Substitutions in a minibinder against a ribonuclease P protein component

The binder covered a mixed surface on the ribonuclease P protein component from an unclassified Elusimicrobiota bacterium. A helix and neighbouring strands presented a patch of aromatic side chains, beside a short loop and a helical stretch rich in lysine and arginine. All structures and binding effects described here were model predictions, and none came from an experiment.

Target sequence: MKETRTAGFGRRVRLSGSEMQRVFTEGKKVVGRDVIVWHARRPVSSGTAASGARFAVSISRKAGGAVRRNRLKRLLREAFRLNQRRFAADADMIAYPRPGCAWLRMQDAEAALLSACGRAGLMNAQTPG

Starting binder, 63 residues: QEESEEELKEFGEQLLDALENIVEESKNPDAKKLLREFKKFIKKHGSRKSWLKFFRYIIKRLQ

Folding the sequences together gives this model.
Amino acid sequence: MKETRTAGFGRRVRLSGSEMQRVFTEGKKVVGRDVIVWHARRPVSSGTAASGARFAVSISRKAGGAVRRNRLKRLLREAFRLNQRRFAADADMIAYPRPGCAWLRMQDAEAALLSACGRAGLMNAQTPG
Amino acid sequence: QEESEEELKEFGEQLLDALENIVEESKNPDAKKLLREFKKFIKKHGSRKSWLKFFRYIIKRLQ
Repeated sequence: MKETRTAGFGRRVRLSGSEMQRVFTEGKKVVGRDVIVWHARRPVSSGTAASGARFAVSISRKAGGAVRRNRLKRLLREAFRLNQRRFAADADMIAYPRPGCAWLRMQDAEAALLSACGRAGLMNAQTPG
Repeated sequence: QEESEEELKEFGEQLLDALENIVEESKNPDAKKLLREFKKFIKKHGSRKSWLKFFRYIIKRLQ
């Protein structure tokens, strides 16, 4: 029924509006210093295979002008993309950078995202060695 | 304290911000009107459940 593939994660990693609505309705949030992450796991019985973690970014207009908001989106999307396989394969996540975050580089957003998601139990176990 | 006035207000703002981001990418000609209706709605009604129901309605209208 579904055309979802685990190997082709780039175009399949963005949440739709209805998927975001489910996360806000059924999910939980974790509050980090620089980022809030809303999250929910996809039920296996929904007919959706665990095809990889999916991600959306939501930015407040209070975070700045369009240029700054687009930069924050880029930093978070890059942080997610580089770490996508480290997240639980059935996780849906909405990253919401807190107003006033001072991220200058992708690594700043990465640290905030991974810290919050780790506390929420959204990270896979690391491989020894 | 399960839900303070401040926590409810923050949730409403986060829903509004998410909807604004969705509307920015939407090609539906009604998208901006629906966003305005949502903003009015959350000011008049103080319930997470009612806000999520209206959010769902808007998402379906934008499809």

The binder's first helix lay along the strands and loop. Its Phe11 and Gln14 met the target's Trp38, its Leu15 and Ala18 rested on the target's Phe24, and its Asp17 and Asn21 made hydrogen bonds around the loop. The third helix contributed Leu52, Phe55, Arg56 and Ile59, which faced the target helix running from Gly17 to Thr25. Every substitution was made in the binder, and each design was compared with the parent sequence, meaning the best one found up to that point.

Against the target, the design with glutamate 2 to asparagine and isoleucine 59 to valine was predicted to perform better than the parent sequence. Position 2, in a loop, had no lasting contact in either form. Ile59 had touched the target's Gly17 and Ser18, whereas the shorter valine kept only Gly17, and binder Leu52 gained a backbone hydrogen bond to the target's Gln21. The smaller side chain may have let the helices settle together, although neither substitution was tested alone. Both were carried forward.

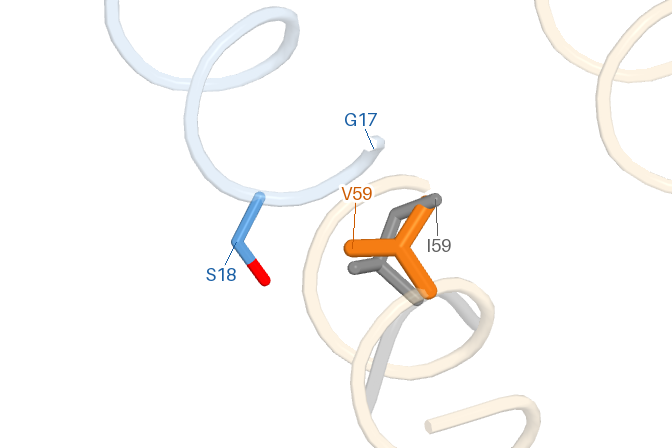
Isoleucine 59 to valine beside target Gly17 and Ser18, with the old side chain gray, the new one orange and target residues blue. In every panel, a dashed line is a polar contact in that particular model; the description keeps to bonds found in a majority of the models.

Glutamine 14 to tyrosine with valine 59 to proline gave a far worse predicted binder. Tyrosine spread over the target's Lys29, Ile36, Trp38 and Tyr96, but gave up the glutamine's hydrogen bond to Trp38. Proline still touched target Gly17, yet it lacks the backbone NH that a helix needs and may have distorted the third helix. New salt bridges from binder Glu10 and Glu24 did not compensate.

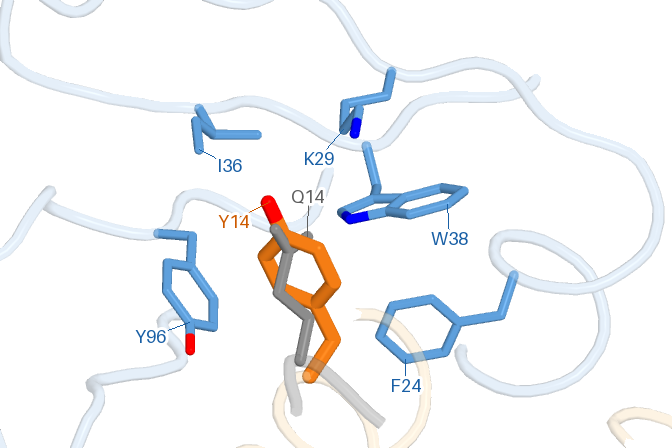
Glutamine 14 to tyrosine among target Lys29, Ile36, Trp38 and Tyr96.

The takeaway for asparagine 21 to methionine with isoleucine 22 to valine was that predicted binding deteriorated. Asn21 had hydrogen-bonded to the target's Ile59 backbone and to its Lys73. Methionine could replace neither bond and only grazed target Val57. Valine also drew back from target Gly17 and Met20, so polar anchoring and nonpolar packing weakened together.

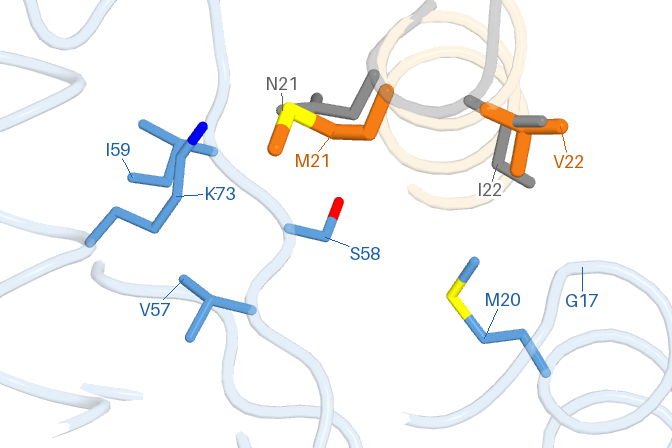
Asparagine 21 to methionine and isoleucine 22 to valine near target Gly17, Met20, Ile59 and Lys73.

Isoleucine 22 to asparagine with leucine 52 to methionine made for a much worse binder in the model. The small, polar asparagine scarcely reached the target's Gly17 and Met20, where isoleucine had packed. Methionine kept the leucine's contacts with target Phe24 and Thr25, but the backbone hydrogen bond to Gln21 disappeared. An amide was probably a poor partner for the greasy Met20 side chain, though either substitution could have contributed.

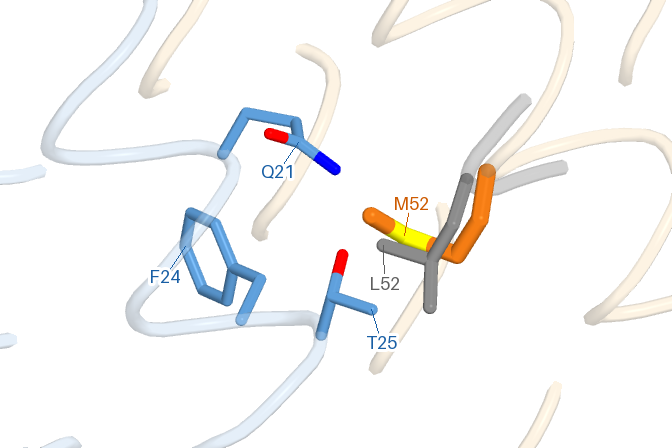
Leucine 52 to methionine against target Gln21, Phe24 and Thr25.

The form carrying aspartate 17 to asparagine and alanine 18 to glutamine was predicted to perform far worse than the parent sequence, and could not be placed reliably on the target. Asp17 had lain against the target's Ile59 and Ser60 and hydrogen-bonded to Tyr96. Ala18 had touched target Phe24 while its backbone bonded to Ser58. Such a close approach probably left little room for glutamine, and removing the neighbouring charge may have added to the cost.

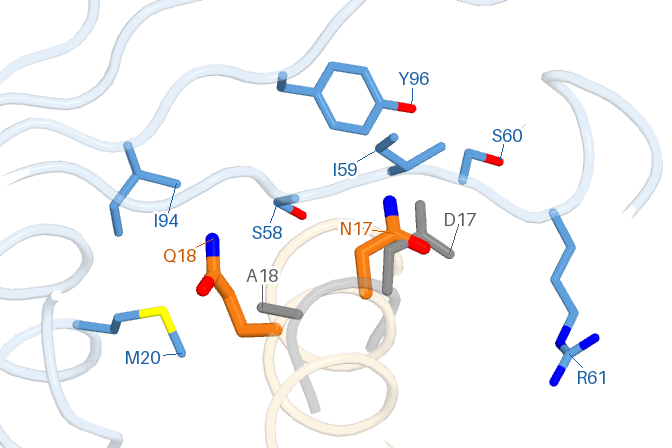
Aspartate 17 to asparagine and alanine 18 to glutamine near target Ser58, Ile59, Ser60 and Tyr96.

Leucine 15 to isoleucine with arginine 48 to glutamine yielded a much poorer predicted binder. Isoleucine still met the target's Phe24, and Arg48 had only brushed Trp38, so the local changes looked small. Elsewhere, binder Glu10 and Asp17 gained contacts, while the hydrogen bonds from binder Asn21 to target Lys73 and from binder Leu52 to target Gln21 were lost. This suggested a shifted fit, perhaps because isoleucine branches close to the backbone.

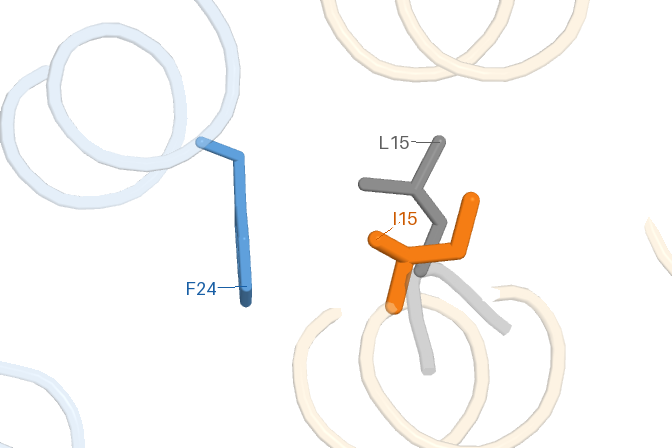
Leucine 15 to isoleucine against target Phe24.

For aspartate 17 to histidine with phenylalanine 55 to glutamine, computed binding deteriorated sharply, and no dependable bound arrangement emerged. In the parent sequence, Asp17 had bonded to the target's Tyr96 and Phe55 had covered its Gln21. Losing a carboxylate on one helix and an aromatic ring on the other plausibly loosened both sides of the interface.

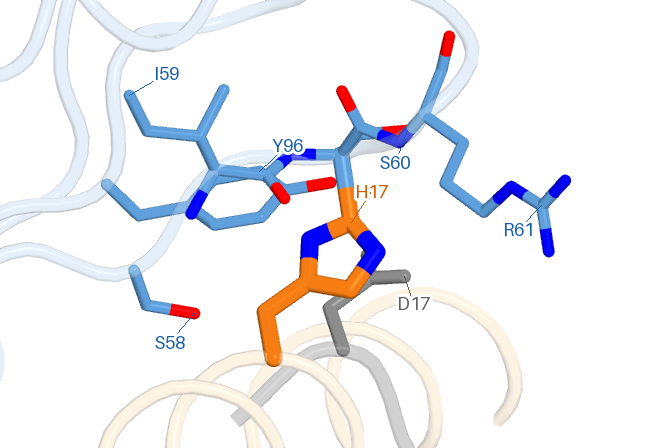
Aspartate 17 to histidine near target Ile59, Ser60 and Tyr96.

Glutamine 14 to glutamate with phenylalanine 55 to tyrosine made for a worse predicted binder. Glutamate retained the hydrogen bond to the target's Trp38 and added a salt bridge to Lys29. Tyrosine touched target Phe24 as well as Gln21, but binder Leu52 lost its backbone bond to Gln21. That loss may have outweighed the gains, though this design could not separate the substitutions.

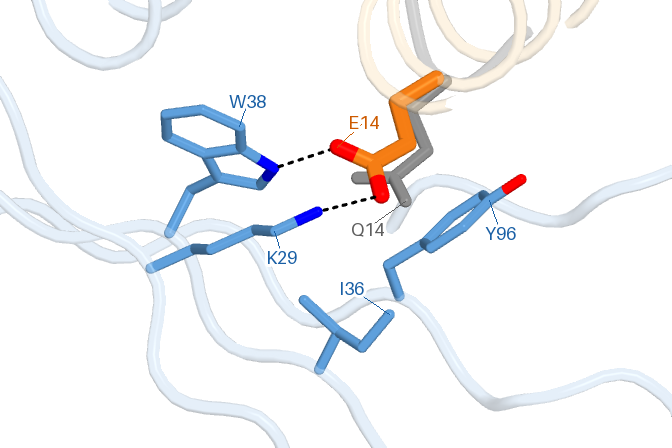
Glutamine 14 to glutamate among target Lys29, Trp38 and Tyr96.

A design combining leucine 15 to methionine, aspartate 17 to glycine and leucine 52 to valine performed worse than the parent sequence in the prediction. Methionine stayed on the target's Phe24. Glycine, having no side chain, lost the bond to target Tyr96, and valine fell short of Phe24 and made only faint contact with Gln21 and Thr25. New hydrogen bonds involving backbone atoms, at target Val57 and Ser58, apparently did not make up for the thinner packing.

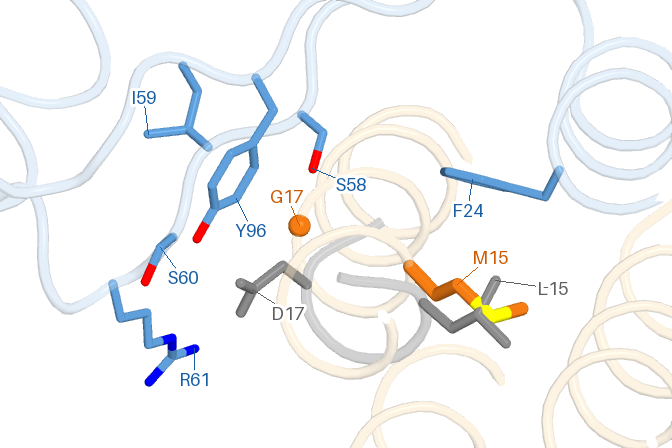
Aspartate 17 to glycine and leucine 15 to methionine near target Phe24, Ser60 and Tyr96.

Aspartate 17 to histidine with glutamate 20 to phenylalanine produced a far worse modelled binder. Histidine occupied the aspartate's site but bonded to the target's Ser60 in place of Tyr96. Phenylalanine lay against target Arg61 and Arg69, replacing a salt bridge to Arg61. Binder Glu13 also lost its salt bridge to target Lys62, and binder Leu52 its backbone bond. Removing two acids beside such a basic surface was a likely cause.

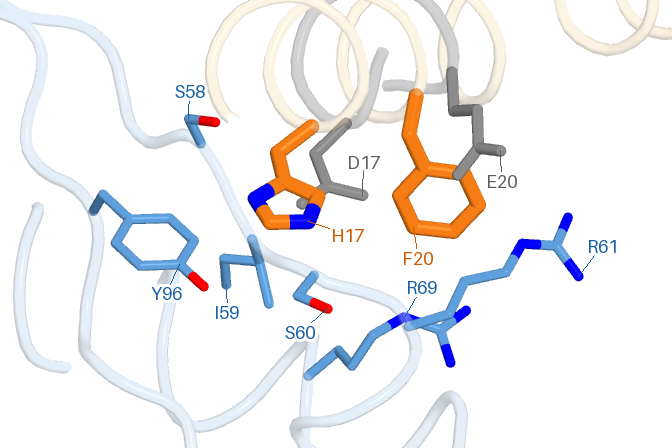
Aspartate 17 to histidine and glutamate 20 to phenylalanine near target Ser60, Arg61, Arg69 and Tyr96.

With leucine 15 to alanine, leucine 52 to isoleucine and arginine 56 to methionine, predicted binding fell steeply, and the binder's position became uncertain. Both leucines had packed around the target's Phe24, and Arg56 had rested on its Gln21. Shortening one leucine and reshaping the other may have left the ring poorly covered.

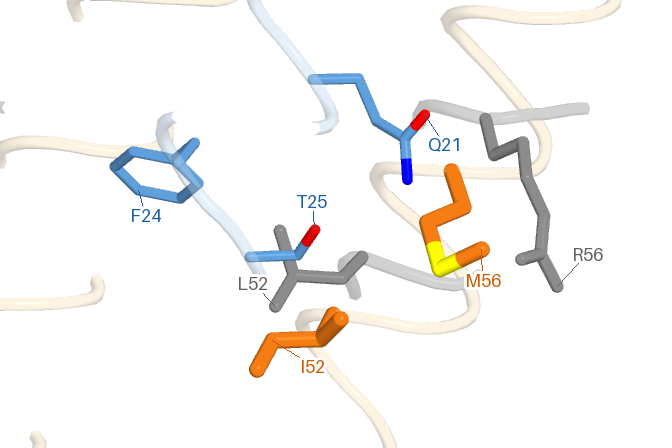
Leucine 52 to isoleucine and arginine 56 to methionine near target Gln21, Phe24 and Thr25.

Glutamine 14 to glutamate with isoleucine 22 to leucine made for an essentially unchanged binder in the model, and the parent sequence was kept. Glutamate again paired with the target's Lys29 while holding Trp38, and binder Glu24 gained a salt bridge to target Arg69. Leucine preserved the packing on target Gly17 and Met20 that valine and asparagine had weakened. Since Glu14 was tolerated here, Tyr55 became the likelier cause of the earlier decline.

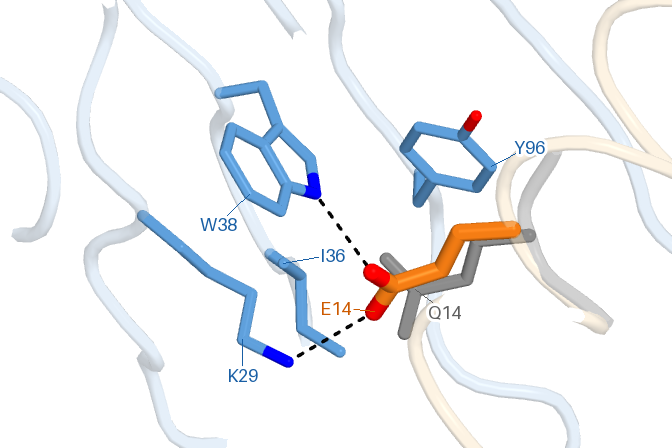
Glutamine 14 to glutamate beside target Lys29, Ile36, Trp38 and Tyr96.

The form with phenylalanine 11 to methionine and glutamine 14 to tryptophan was computed to perform much worse than the parent sequence, with no trustworthy placement on the target. Phe11 had spanned the target's Phe24 and Trp38, a job for which a flexible methionine may be less suited. Tryptophan, like tyrosine before it, put a bulky ring where a slim polar side chain had bonded to Trp38.

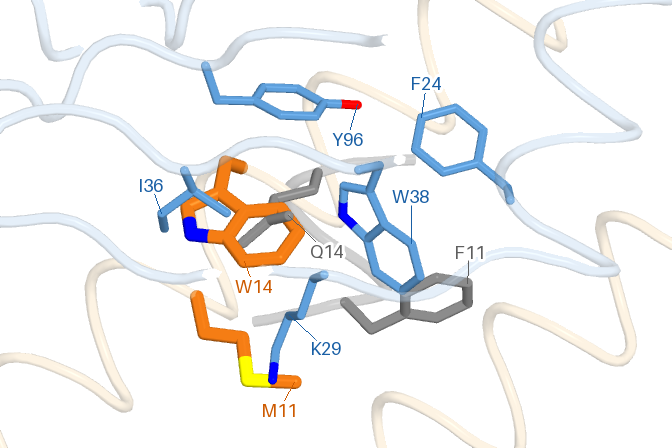
Glutamine 14 to tryptophan and phenylalanine 11 to methionine near target Phe24, Trp38 and Tyr96.

Leucine 15 to tyrosine, aspartate 17 to phenylalanine and leucine 52 to glutamine together gave a far worse predicted binder, whose docking remained unresolved. The design put a larger ring and a polar amide where leucines had met the target's Phe24, and removed the carboxylate that had bonded to Tyr96. Any of these could have been disruptive.

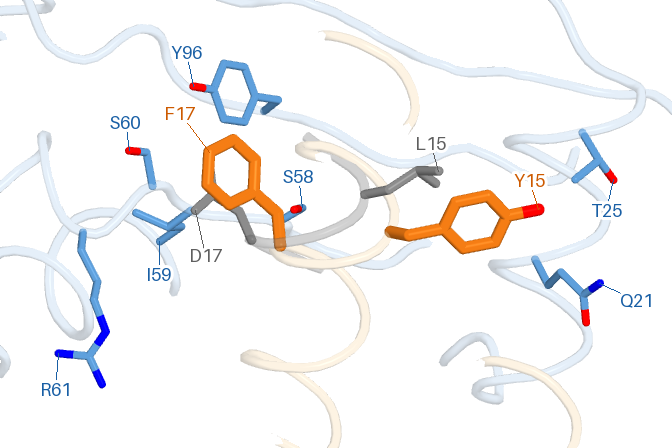
Aspartate 17 to phenylalanine and leucine 15 to tyrosine near target Gln21, Thr25, Ser60 and Tyr96.

The takeaway for aspartate 17 to glutamine, leucine 52 to phenylalanine and phenylalanine 55 to leucine was a large drop in predicted binding. The model found no convincing complex. Exchanging leucine and phenylalanine preserved the third helix's composition but changed the shape it offered to the target's Gln21, Phe24 and Thr25. Glutamine also placed a longer, uncharged side chain at the aspartate's site by the target loop.

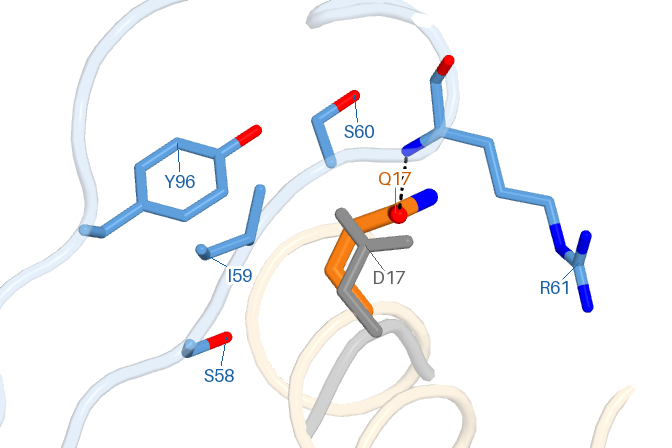
Aspartate 17 to glutamine near target Ser58, Ser60 and Tyr96.

Against the target, glutamate 5 to proline, glutamine 14 to glutamate and arginine 56 to lysine made for a better predicted binder. Glu14 again added the salt bridge to the target's Lys29 and kept the Trp38 hydrogen bond, while binder Glu24 paired with target Arg69. Lysine rested on target Gln21 as arginine had. Position 5 made no persistent contact, but it lay at the start of the first helix, where proline is often accommodated. Because Glu14 had not brought a gain in its earlier combinations, it could not take sole credit. All three substitutions entered the parent sequence.

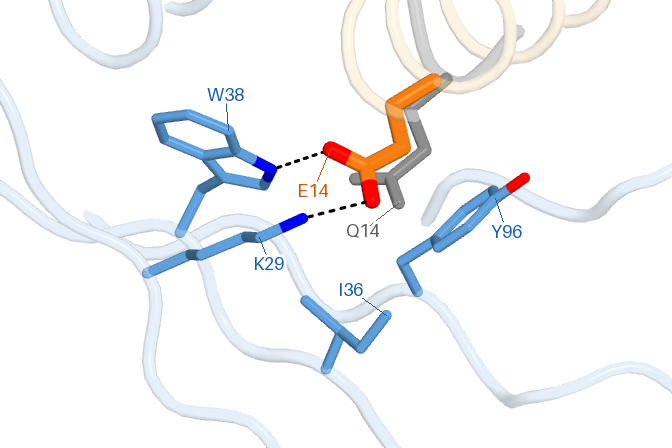
Glutamine 14 to glutamate with target Lys29, Trp38 and Tyr96.

The design with glutamate 20 to arginine, isoleucine 22 to leucine and lysine 53 to aspartate was predicted to perform on a par with the new parent sequence and was not adopted. Arginine packed against the target's Arg61, trading a salt bridge for neighbouring like charges, and binder Asp17 lost a hydrogen bond to target Ser60. Leucine touched target Gly17 as well as Met20, while position 53 stayed off the interface. The Glu20 salt bridge thus appeared dispensable, at least in this combination.

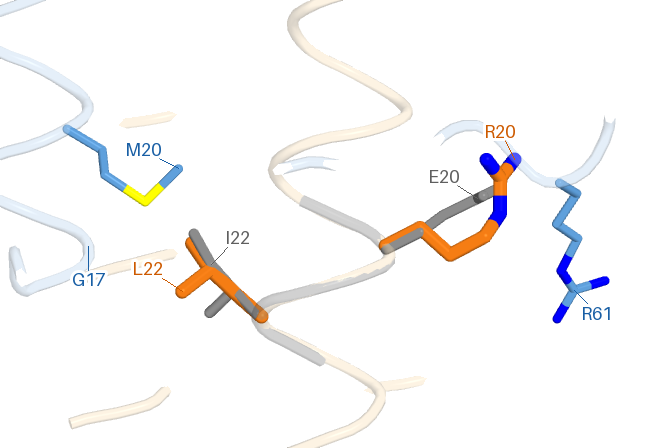
Isoleucine 22 to leucine and glutamate 20 to arginine near target Gly17, Met20 and Arg61.

Phenylalanine 11 to leucine, arginine 48 to glutamate and phenylalanine 55 to histidine resulted in a much worse predicted binder that could not be positioned with any certainty. Both phenylalanines had touched the target's Phe24, with Phe11 also on Trp38 and Phe55 on Gln21, whereas Arg48 had only skimmed the aromatic patch. Smaller or more polar replacements probably weakened that cluster, although the charge reversal could also have mattered.

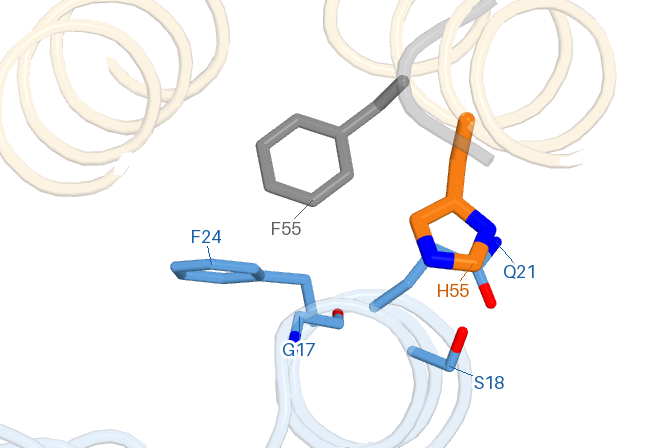
Phenylalanine 55 to histidine, overlaid on the parent's pose, near target Gln21 and Phe24.

For leucine 19 to methionine with lysine 60 to glutamate, predicted binding held steady, and the parent sequence stayed. Neither position had a stable target contact before or after. Binder Val59 gained contact with the target's Ser18, and binder Asp17 lost its bond to target Ser60, with no evident net effect.

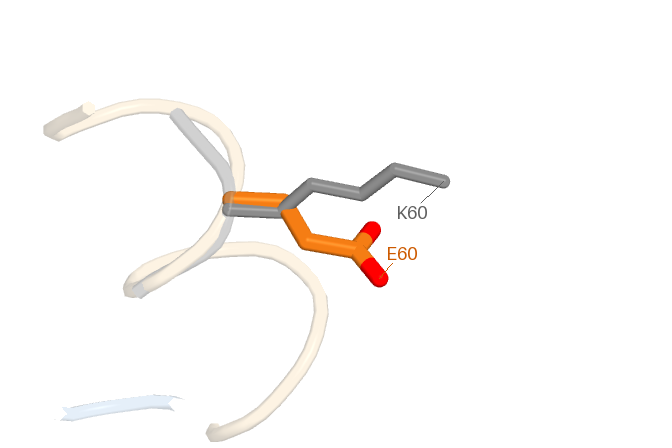
Lysine 60 to glutamate, with no target residue near enough to be drawn.

The best design overall was predicted to bind better than the starting binder and had a confidently modelled interface. It carried glutamate 2 to asparagine, glutamate 5 to proline, glutamine 14 to glutamate, arginine 56 to lysine and isoleucine 59 to valine.

Final binder: QNESPEELKEFGEELLDALENIVEESKNPDAKKLLREFKKFIKKHGSRKSWLKFFKYIVKRLQ

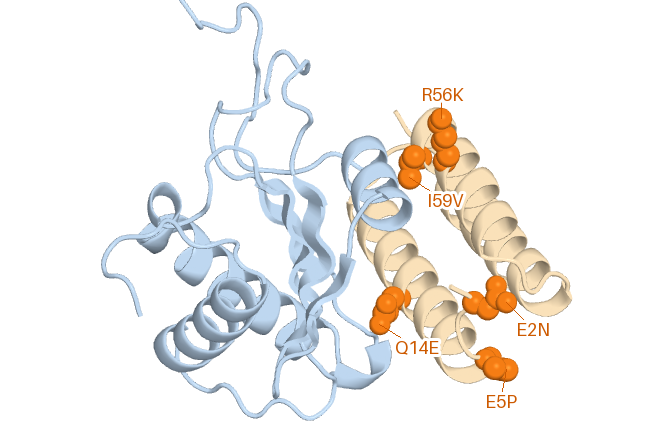
The final complex, with the target pale blue, the binder pale orange and side chains that differ from the start shown as orange spheres.

The predictions favored a closely fitted nonpolar cluster of binder Phe11, Leu15, Ala18, Leu52 and Phe55 around the target's Phe24, with Phe11 extending to Trp38. Every design that altered one of these fared worse, even with a similar side chain, although always alongside other substitutions. Binder position 22 suited isoleucine or leucine against target Met20, position 56 accepted lysine or arginine on target Gln21, and valine sufficed at position 59 over target Gly17.

On the polar side, the predictions favored keeping binder Asp17 against the target's Ser60 and Tyr96, and binder Asn21 against its Ile59 backbone and Lys73. Position 14 suited glutamine or glutamate, both of which bonded to target Trp38, with glutamate also reaching Lys29. Binder Glu10, Glu20, Glu24 and Glu25 complemented the target's lysines and arginines, though Glu20 appeared replaceable by arginine. The changes to avoid, on this computed evidence, were large rings at binder position 14, loss of Asp17 or Asn21, added bulk at 18, shorter side chains at 22 or 52, and proline within the third helix.